Reading a minibinder's interface with signal peptidase I

The starting design is a helical minibinder of 90 residues, modelled against signal peptidase I from Nitrososphaerota. Every structure and every verdict on binding here is computed, and none is measured.

Target sequence: MDEGIIERINMIYNRILQPIYYISAKRFTIIGHSMEPVIKEGEQIFISNMYYKLNKVKRNDIIGLHNNQKIEIKRIIGMPEDRLSINQSSIMLNGNEIINASNNQQELKNKEIIIKNEEFFVMGDNYSKSIDSRNYGSIKKNQIIGKVLDK

Starting binder: SLLKEKADKLADAFSEVAQQHGERSFDYFMKMVDEADLPPELKKKFKDLLKKMKKAAKESGFDPEVIKKLFNNKEFKELFIEVFKKLVGL

Predicted complex (target, then binder):
Amino acid sequence: MDEGIIERINMIYNRILQPIYYISAKRFTIIGHSMEPVIKEGEQIFISNMYYKLNKVKRNDIIGLHNNQKIEIKRIIGMPEDRLSINQSSIMLNGNEIINASNNQQELKNKEIIIKNEEFFVMGDNYSKSIDSRNYGSIKKNQIIGKVLDK
Amino acid sequence: SLLKEKADKLADAFSEVAQQHGERSFDYFMKMVDEADLPPELKKKFKDLLKKMKKAAKESGFDPEVIKKLFNNKEFKELFIEVFKKLVGL
């Protein structure tokens, strides 16, 4: 099996797609601090609406989503069929600690969630300053506007 | 095959862009062809096809459904696979 040819096919594919993702993308200026330090207030980002027509949503993607007539930027933490355990000191994904809340002043309610099909659990990277799925629950796939490019 | 799968996904992406942006997208695609590392004859062949597709799209008022059919056309798909093979080095 020739891995070199496979790698070149994928490299050329991705090289052609990058400008195409940007052509269809919309530019946004970030207001607020929920995604700091990765995305800072005043930073300009591109959200590609085409990206998820060609690719599946993946864990750790940063996305734009529509919620209550507002566009929010959040990170995908939980995927369909994931088991999330949330308590005061941590968020556990399928039994593995992914977020340590030991320095987080936000108190997390104890609960266990199994993410439903076509739903996602999202969080801002700035845990103490983000209102996200910890507050309003999972989001539906049809709320996702697109992928934030280059992040 | 992986090559055909990726070529088909690229054609779908080009179709979506053209459906959203109309005439400007065809002009951009022809510029991408001009800048590509391809044999001159293949560049001309691909650009000539894009020009025919642009003309047909313009006659439809850039109807998204007409544009979608143009990018699903066998002639386009086959030439696009040939172009993709060249870029990959096959």

The binder lies along a largely hydrophobic helical stretch of the target. From its first helix, Leu2, Leu3, Lys6, Lys9, Leu10 and Phe14 cover target Ile6, Ile9, Tyr13, Ile16, Leu17 and Ile20. Further along, binder Ala13 meets target Leu54, and binder Glu16 forms a salt bridge with target Lys53. Binder His21 and Tyr28 flank target Ile23, while Phe84, Leu87 and Val88 of the fifth helix gather around target Ile12.

Each round mutates the baseline, meaning the best binder so far, and is compared with it.

Problem 1. Is the binder predicted to hold the target more tightly with leucine 3 to lysine, glutamine 20 to asparagine and leucine 90 to lysine?

Solution. No; predicted binding is weaker, and the baseline stays. Binder Leu3 and Leu90 rest on target Ile9 and Ile5, respectively, while binder Gln20 only grazes target Ser24, Asn49 and Lys53. The variant has no reliable modelled placement. Putting charges beside isoleucines may be costly, but these mutations cannot be judged separately.

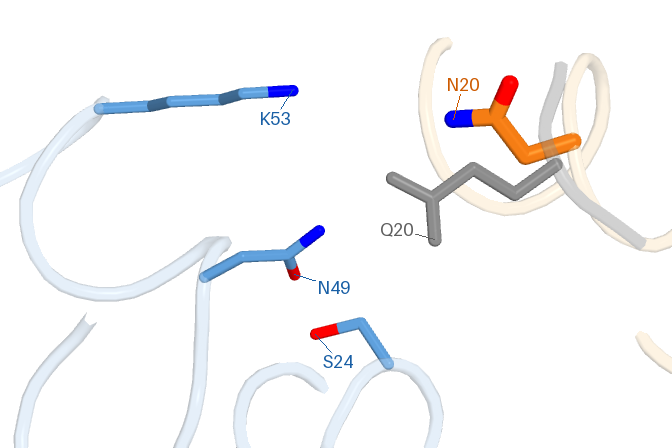
Glutamine 20 to asparagine near target Ser24, Asn49 and Lys53, with the old side chain gray, the new one orange and target residues blue. The close-ups each come from a single predicted structure, whose polar contacts are dashed; the discussion ignores those that don't recur across predictions.

Problem 2. Is alanine 13 to phenylalanine, in the first helix, a predicted upgrade?

Solution. No, a large downgrade. The small methyl group of binder Ala13 sits against target Leu54. With phenylalanine, the complex cannot be modelled with confidence. A rigid ring may not fit the space between the chains.

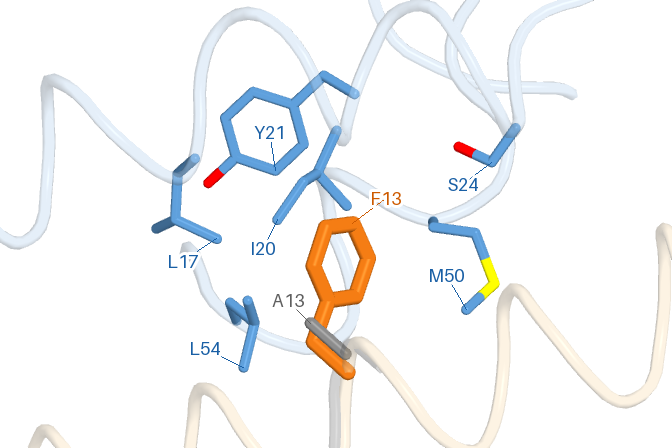
Alanine 13 to phenylalanine, with target Leu17, Ile20, Tyr21, Ser24, Met50 and Leu54.

Problem 3. Would you expect alanine 13 to tryptophan to be a gain or a loss for binding?

Solution. Seemingly a large loss. Again a ring replaces the methyl beside target Leu54, and no dependable arrangement emerges. Both aromatics are hydrophobic, so the likely obstacle is their bulk or flat shape.

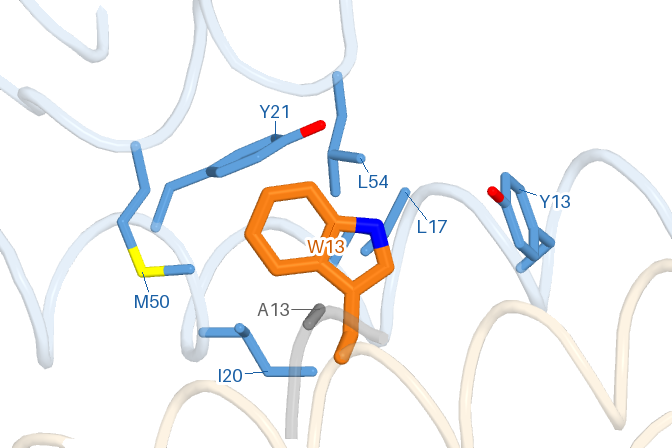
Alanine 13 to tryptophan, with target Tyr13, Leu17, Ile20, Tyr21, Met50 and Leu54.

Problem 4. Is predicted binding diminished by leucine 3 to proline, lysine 6 to glutamate and alanine 13 to serine together?

Solution. Yes, greatly. In the baseline, binder Leu3 touches target Ile9, binder Lys6 lies along target Ile9 and Tyr13, and binder Ala13 meets target Leu54. The variant's position is uncertain. Proline can disturb a helix, glutamate reverses a charge and serine adds polarity, so any of them could contribute.

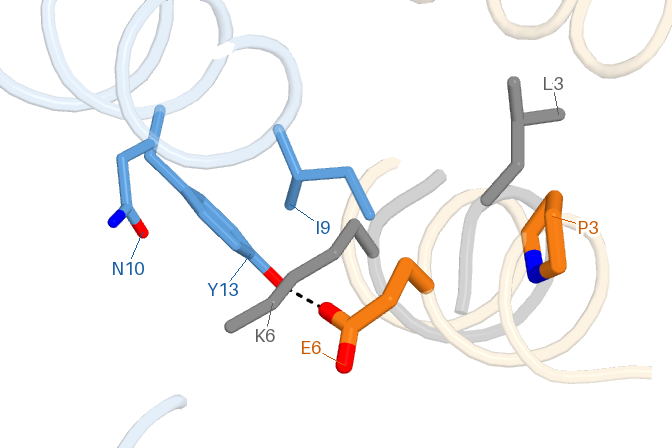
Lysine 6 to glutamate and leucine 3 to proline, with target Ile9, Asn10 and Tyr13.

Problem 5. Does leucine 10 to isoleucine, in the first helix, tighten modelled binding?

Solution. Yes, it binds more tightly in the prediction and becomes the baseline. Both side chains nestle against target Tyr13, Ile16 and Leu17, so the contacts alone do not explain the gain. Isoleucine branches closer to the backbone and may fit this nonpolar patch better.

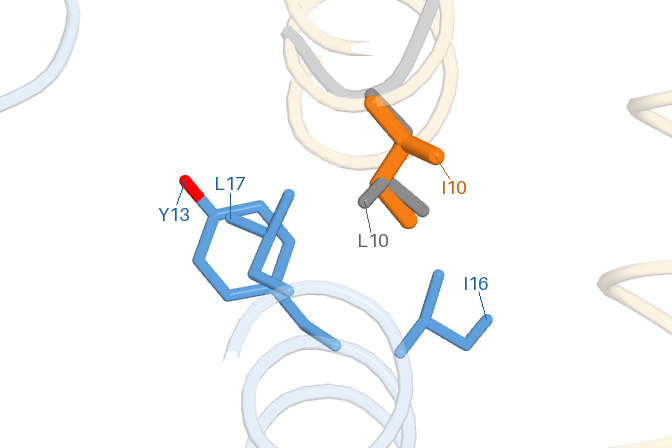
Leucine 10 to isoleucine, with target Tyr13, Ile16 and Leu17.

Problem 6. Is valine 88 to alanine, in the fifth helix, a computed upgrade?

Solution. No, a downgrade. Binder Val88 presses against target Arg8, Ile9 and Ile12. Alanine keeps the backbone hydrogen bond to Arg8 and the contact with Ile9, but no longer packs against Arg8 or Ile12. Binder Leu90 now reaches target Ile9, apparently without making up for the missing bulk.

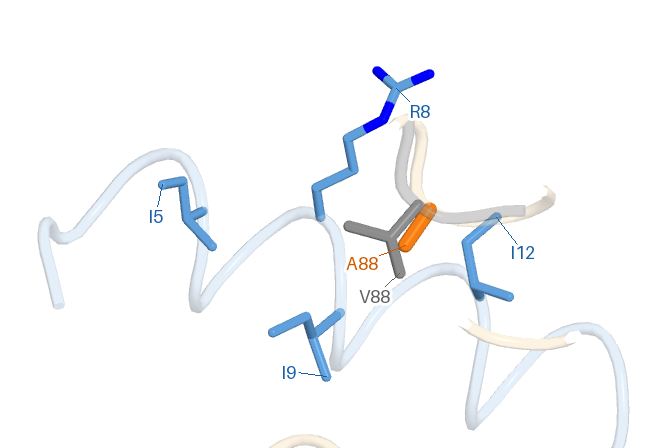
Valine 88 to alanine, with target Ile5, Arg8, Ile9 and Ile12.

Problem 7. Is leucine 3 to alanine, near the binder's N-terminus, a predicted gain or loss?

Solution. Seemingly neither; a wash, so Leu3 stays. Leucine leans on target Ile9, which alanine scarcely reaches. That contact appears dispensable, perhaps because binder Leu2, Lys6, Phe84 and Val88 also surround Ile9.

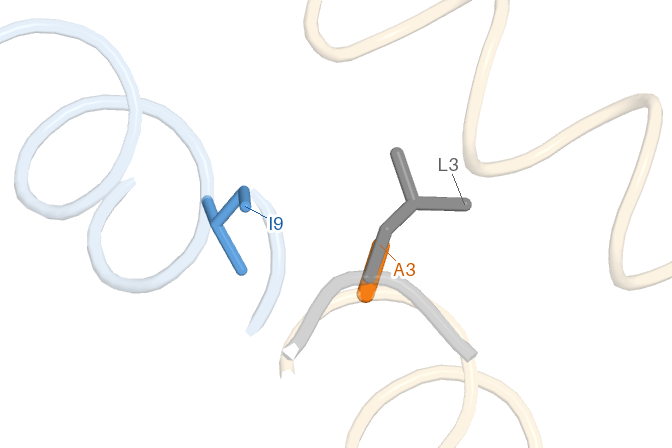
Leucine 3 to alanine, with target Ile9.

Problem 8. Does methionine 32 to leucine, in the second helix, diminish expected binding?

Solution. No, it is about the same, and Met32 stays. In this baseline the methionine reaches target Ile16, whereas the shorter leucine makes no consistent contact. This touch seems to contribute little.

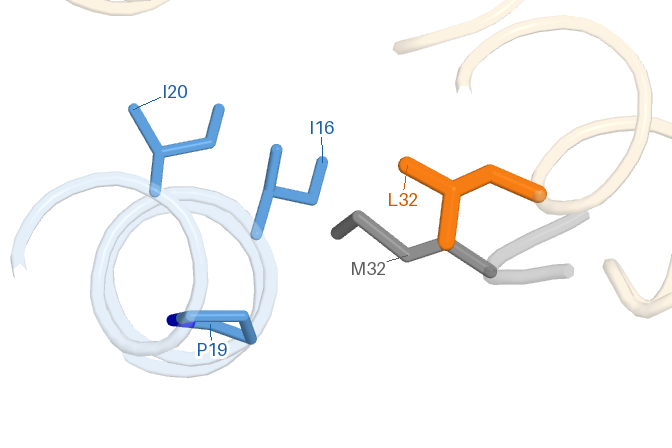
Methionine 32 to leucine, with target Ile16, Pro19 and Ile20.

Problem 9. Does tyrosine 28 to alanine, also in the second helix, make predicted binding tighter?

Solution. No, it is essentially unchanged, and the mutation is not kept. Alanine still meets target Ile23, and binder Val17, His21 and Met32 gain contact with target Ile20, Ser24 and Pro19, respectively. The ring looks unnecessary, perhaps because its neighbours settle closer without it.

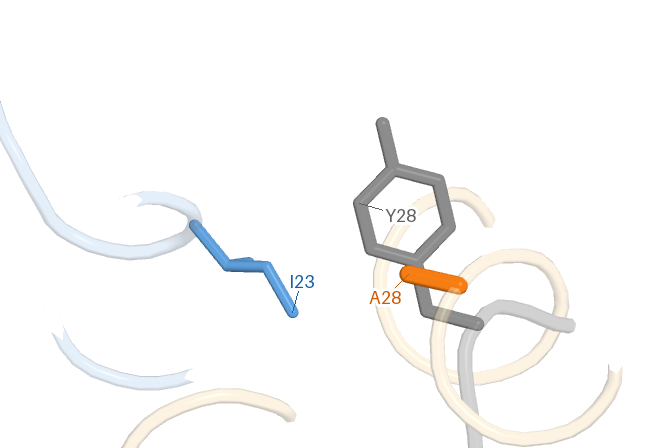
Tyrosine 28 to alanine, with target Ile23.

Problem 10. Is tyrosine 28 to leucine an upgrade in the model?

Solution. Yes, an upgrade, and the new baseline. Leucine keeps target Ile23 and adds Pro19. Binder Ala13, Val17 and His21 pick up target Leu54, Ile20 and Ser24, although binder Ile10 loses target Leu17 and the salt bridge from binder Glu16 to target Lys53 goes. A medium aliphatic side chain may allow the closer seating seen with alanine while covering more nonpolar surface.

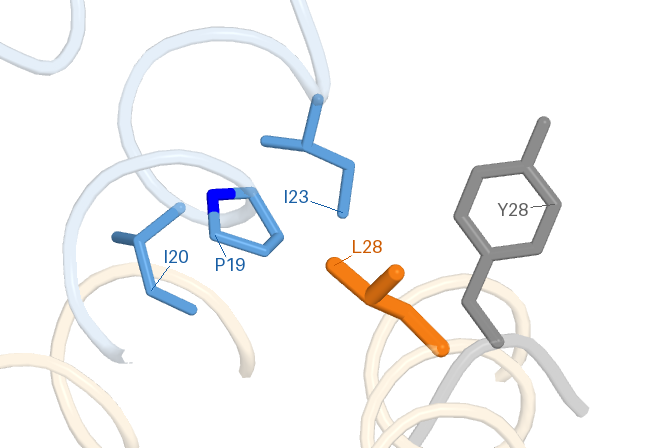
Tyrosine 28 to leucine, with target Pro19, Ile20 and Ile23.

Problem 11. Should we expect a gain or a loss from histidine 21 to valine, in the first helix?

Solution. Seemingly a gain, and it is carried forward. Binder His21 touches target Ile23 and Ser24 and hydrogen bonds to the serine, while valine keeps only Ile23. A compact nonpolar neighbour for that isoleucine may be worth more than a hydrogen bond that water could also supply.

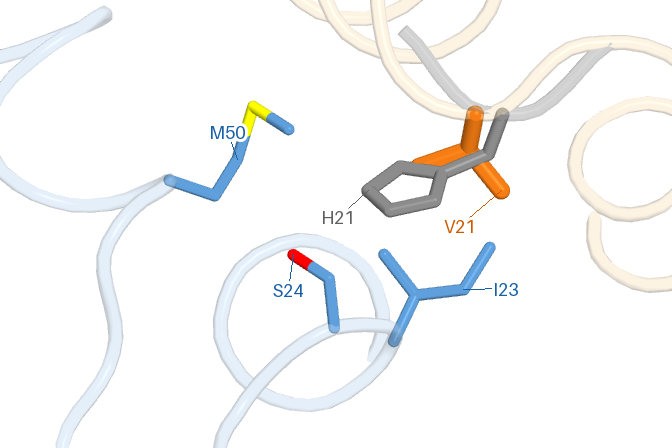
Histidine 21 to valine, with target Ile23, Ser24 and Met50.

Problem 12. Is computed binding diminished by glutamine 20 to glutamate, in the first helix?

Solution. No, but neither is it improved, so Gln20 stays. Glutamine lies against target Met50 and Lys53. Glutamate keeps Met50, hydrogen bonds to target Asn49 and forms a salt bridge with Lys53, while binder Glu16 loses its contact with that lysine. The cost of drawing a charge out of water may cancel the new bonds.

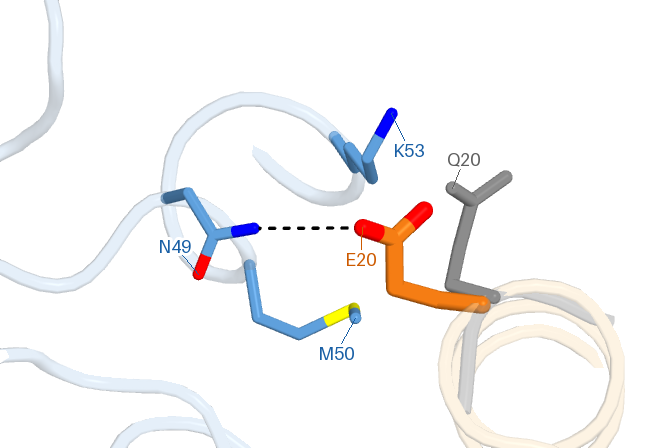
Glutamine 20 to glutamate, with target Asn49, Met50 and Lys53.

Problem 13. Do alanine 13 to leucine, phenylalanine 14 to methionine and glutamate 16 to aspartate together tighten predicted binding?

Solution. Yes, and all three enter the baseline. Where binder Ala13 meets only target Leu54, leucine also reaches Ile20, Tyr21 and Met50. Binder Met14 gives up phenylalanine's hold on target Ile16 and only brushes Ile20. Binder Asp16 trades glutamate's packing against target Lys53 and Leu54 for contact with Met50 and a salt bridge to Lys53.

Nearby, binder Ile10 regains target Leu17, and binder Val17 shifts from target Ile20 to Ser24. A hydrogen bond from binder Gln20 to the backbone of target Ser24 appears, while one from binder Arg24 to the backbone of target Ile23 disappears. Leucine may fill a hollow that rejects rings, but the gain belongs to the set as a whole.

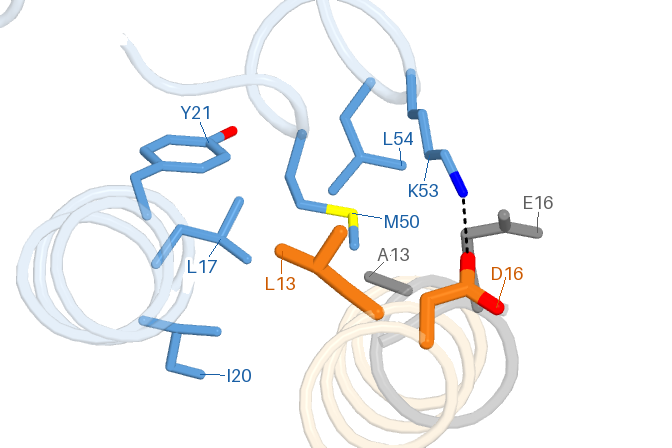
Alanine 13 to leucine and glutamate 16 to aspartate, with target Leu17, Ile20, Tyr21, Met50, Lys53 and Leu54.

Problem 14. Is the combination of aspartate 16 to glutamate, serine 25 to leucine and methionine 32 to aspartate a predicted upgrade?

Solution. No, a large downgrade, with no trustworthy model of the complex. In the baseline, binder Asp16 pairs with target Lys53, binder Ser25 hardly meets target Ile23, and binder Met32 now covers target Pro19 and Ile20. Earlier baselines tolerate Glu16, and a charge facing nonpolar residues makes Asp32 a plausible suspect, though it is not tested alone.

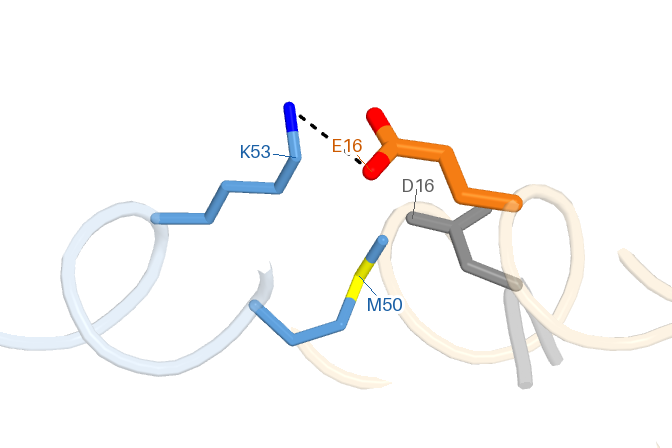
Aspartate 16 to glutamate, with target Met50 and Lys53.

Problem 15. Is lysine 6 to arginine, in the first helix, a gain or a loss for modelled binding?

Solution. Seemingly a wash, so Lys6 stays. Each residue lies along target Ile9 and Tyr13 and hydrogen bonds to target Asn10. Both offer a long stem and a positive, hydrogen-donating tip, which probably makes them interchangeable here.

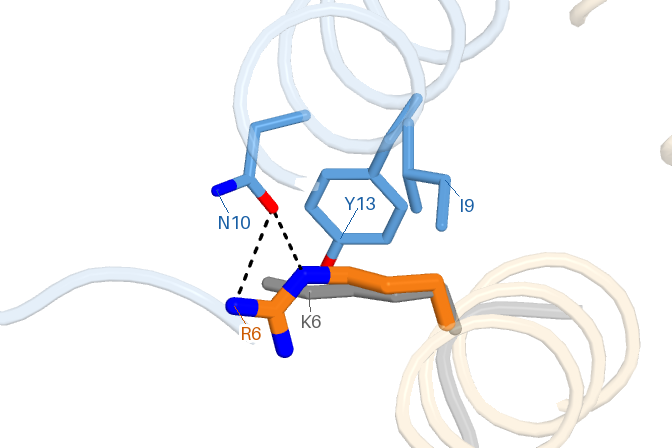
Lysine 6 to arginine, with target Ile9, Asn10 and Tyr13.

Problem 16. Is predicted binding diminished by lysine 9 to tryptophan, in the same helix?

Solution. Yes, sharply. Tryptophan touches target Tyr13 and Leu54 just as lysine does, so the local contacts give no explanation. Elsewhere, binder Lys6 loses its hydrogen bond to target Asn10 and binder Val17 leaves target Ile23 and Ser24, while binder Leu28 and Met32 gain target Pro19 and Ile16. The bulky ring may nudge the first helix out of position.

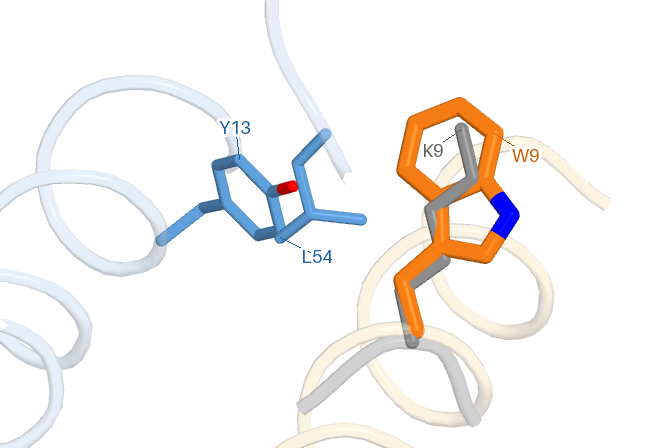
Lysine 9 to tryptophan, with target Tyr13 and Leu54.

Problem 17. Is the binder expected to bind more tightly with leucine 13 to asparagine?

Solution. No; predicted binding is far weaker. Asparagine touches target Leu17 and Leu54 but abandons Ile20, Tyr21 and Met50. Among other shifts, binder Gln20 loses its hydrogen bond to target Ser24 and binder Phe29 leaves target Ile23. Asparagine is close to leucine in size, which suggests that this hollow needs nonpolar character as well as fit.

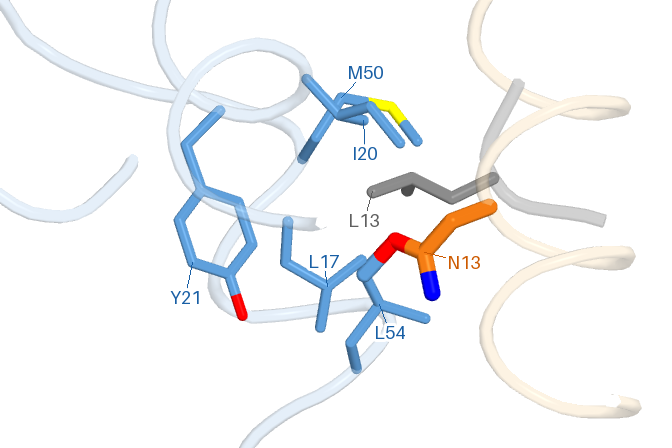
Leucine 13 to asparagine, with target Leu17, Ile20, Tyr21, Met50 and Leu54.

The best design is the baseline from round 13, carrying Ile10, Leu13, Met14, Asp16, Val21 and Leu28. Its interface is modelled with confidence, and it is predicted to bind far better than the start.

Final binder: SLLKEKADKIADLMSDVAQQVGERSFDLFMKMVDEADLPPELKKKFKDLLKKMKKAAKESGFDPEVIKKLFNNKEFKELFIEVFKKLVGL

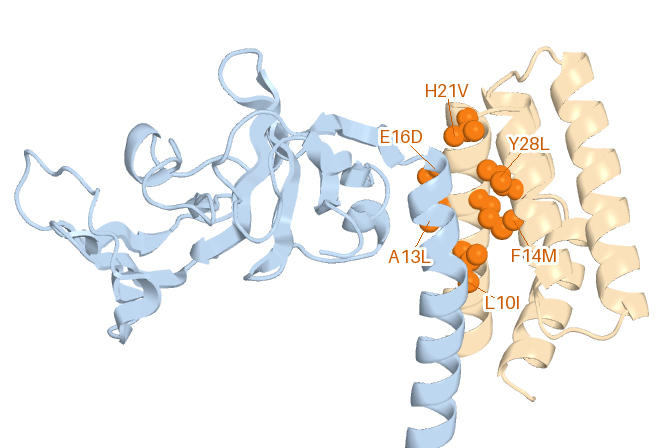
The whole final complex, with the target pale blue, the binder pale orange and side chains that differ from the start as orange spheres.

Against this target, the predictions favor well-fitted aliphatic side chains. Binder position 13 does best with leucine among target Ile20, Tyr21, Met50 and Leu54. Binder Ile10 suits target Tyr13, Ile16 and Leu17, and binder Val21 and Leu28 suit target Ile23. At the other end, binder Val88 is preferred over alanine beside target Arg8, Ile9 and Ile12. Its neighbours Phe84 and Leu87 also cover target Ile12, but their importance is untested.

Polar positions appear more forgiving: binder position 6 accepts lysine or arginine near target Asn10, and position 20 accepts glutamine or glutamate, with no predicted reward for the extra salt bridge. Binder Asp16 pairs with target Lys53, though its own contribution is unresolved. The predictions argue against aromatic rings or asparagine at binder position 13 and tryptophan at position 9. More tentatively, since the evidence comes from combined mutations, they discourage proline in the first helix and new charges facing the target's hydrophobic surface.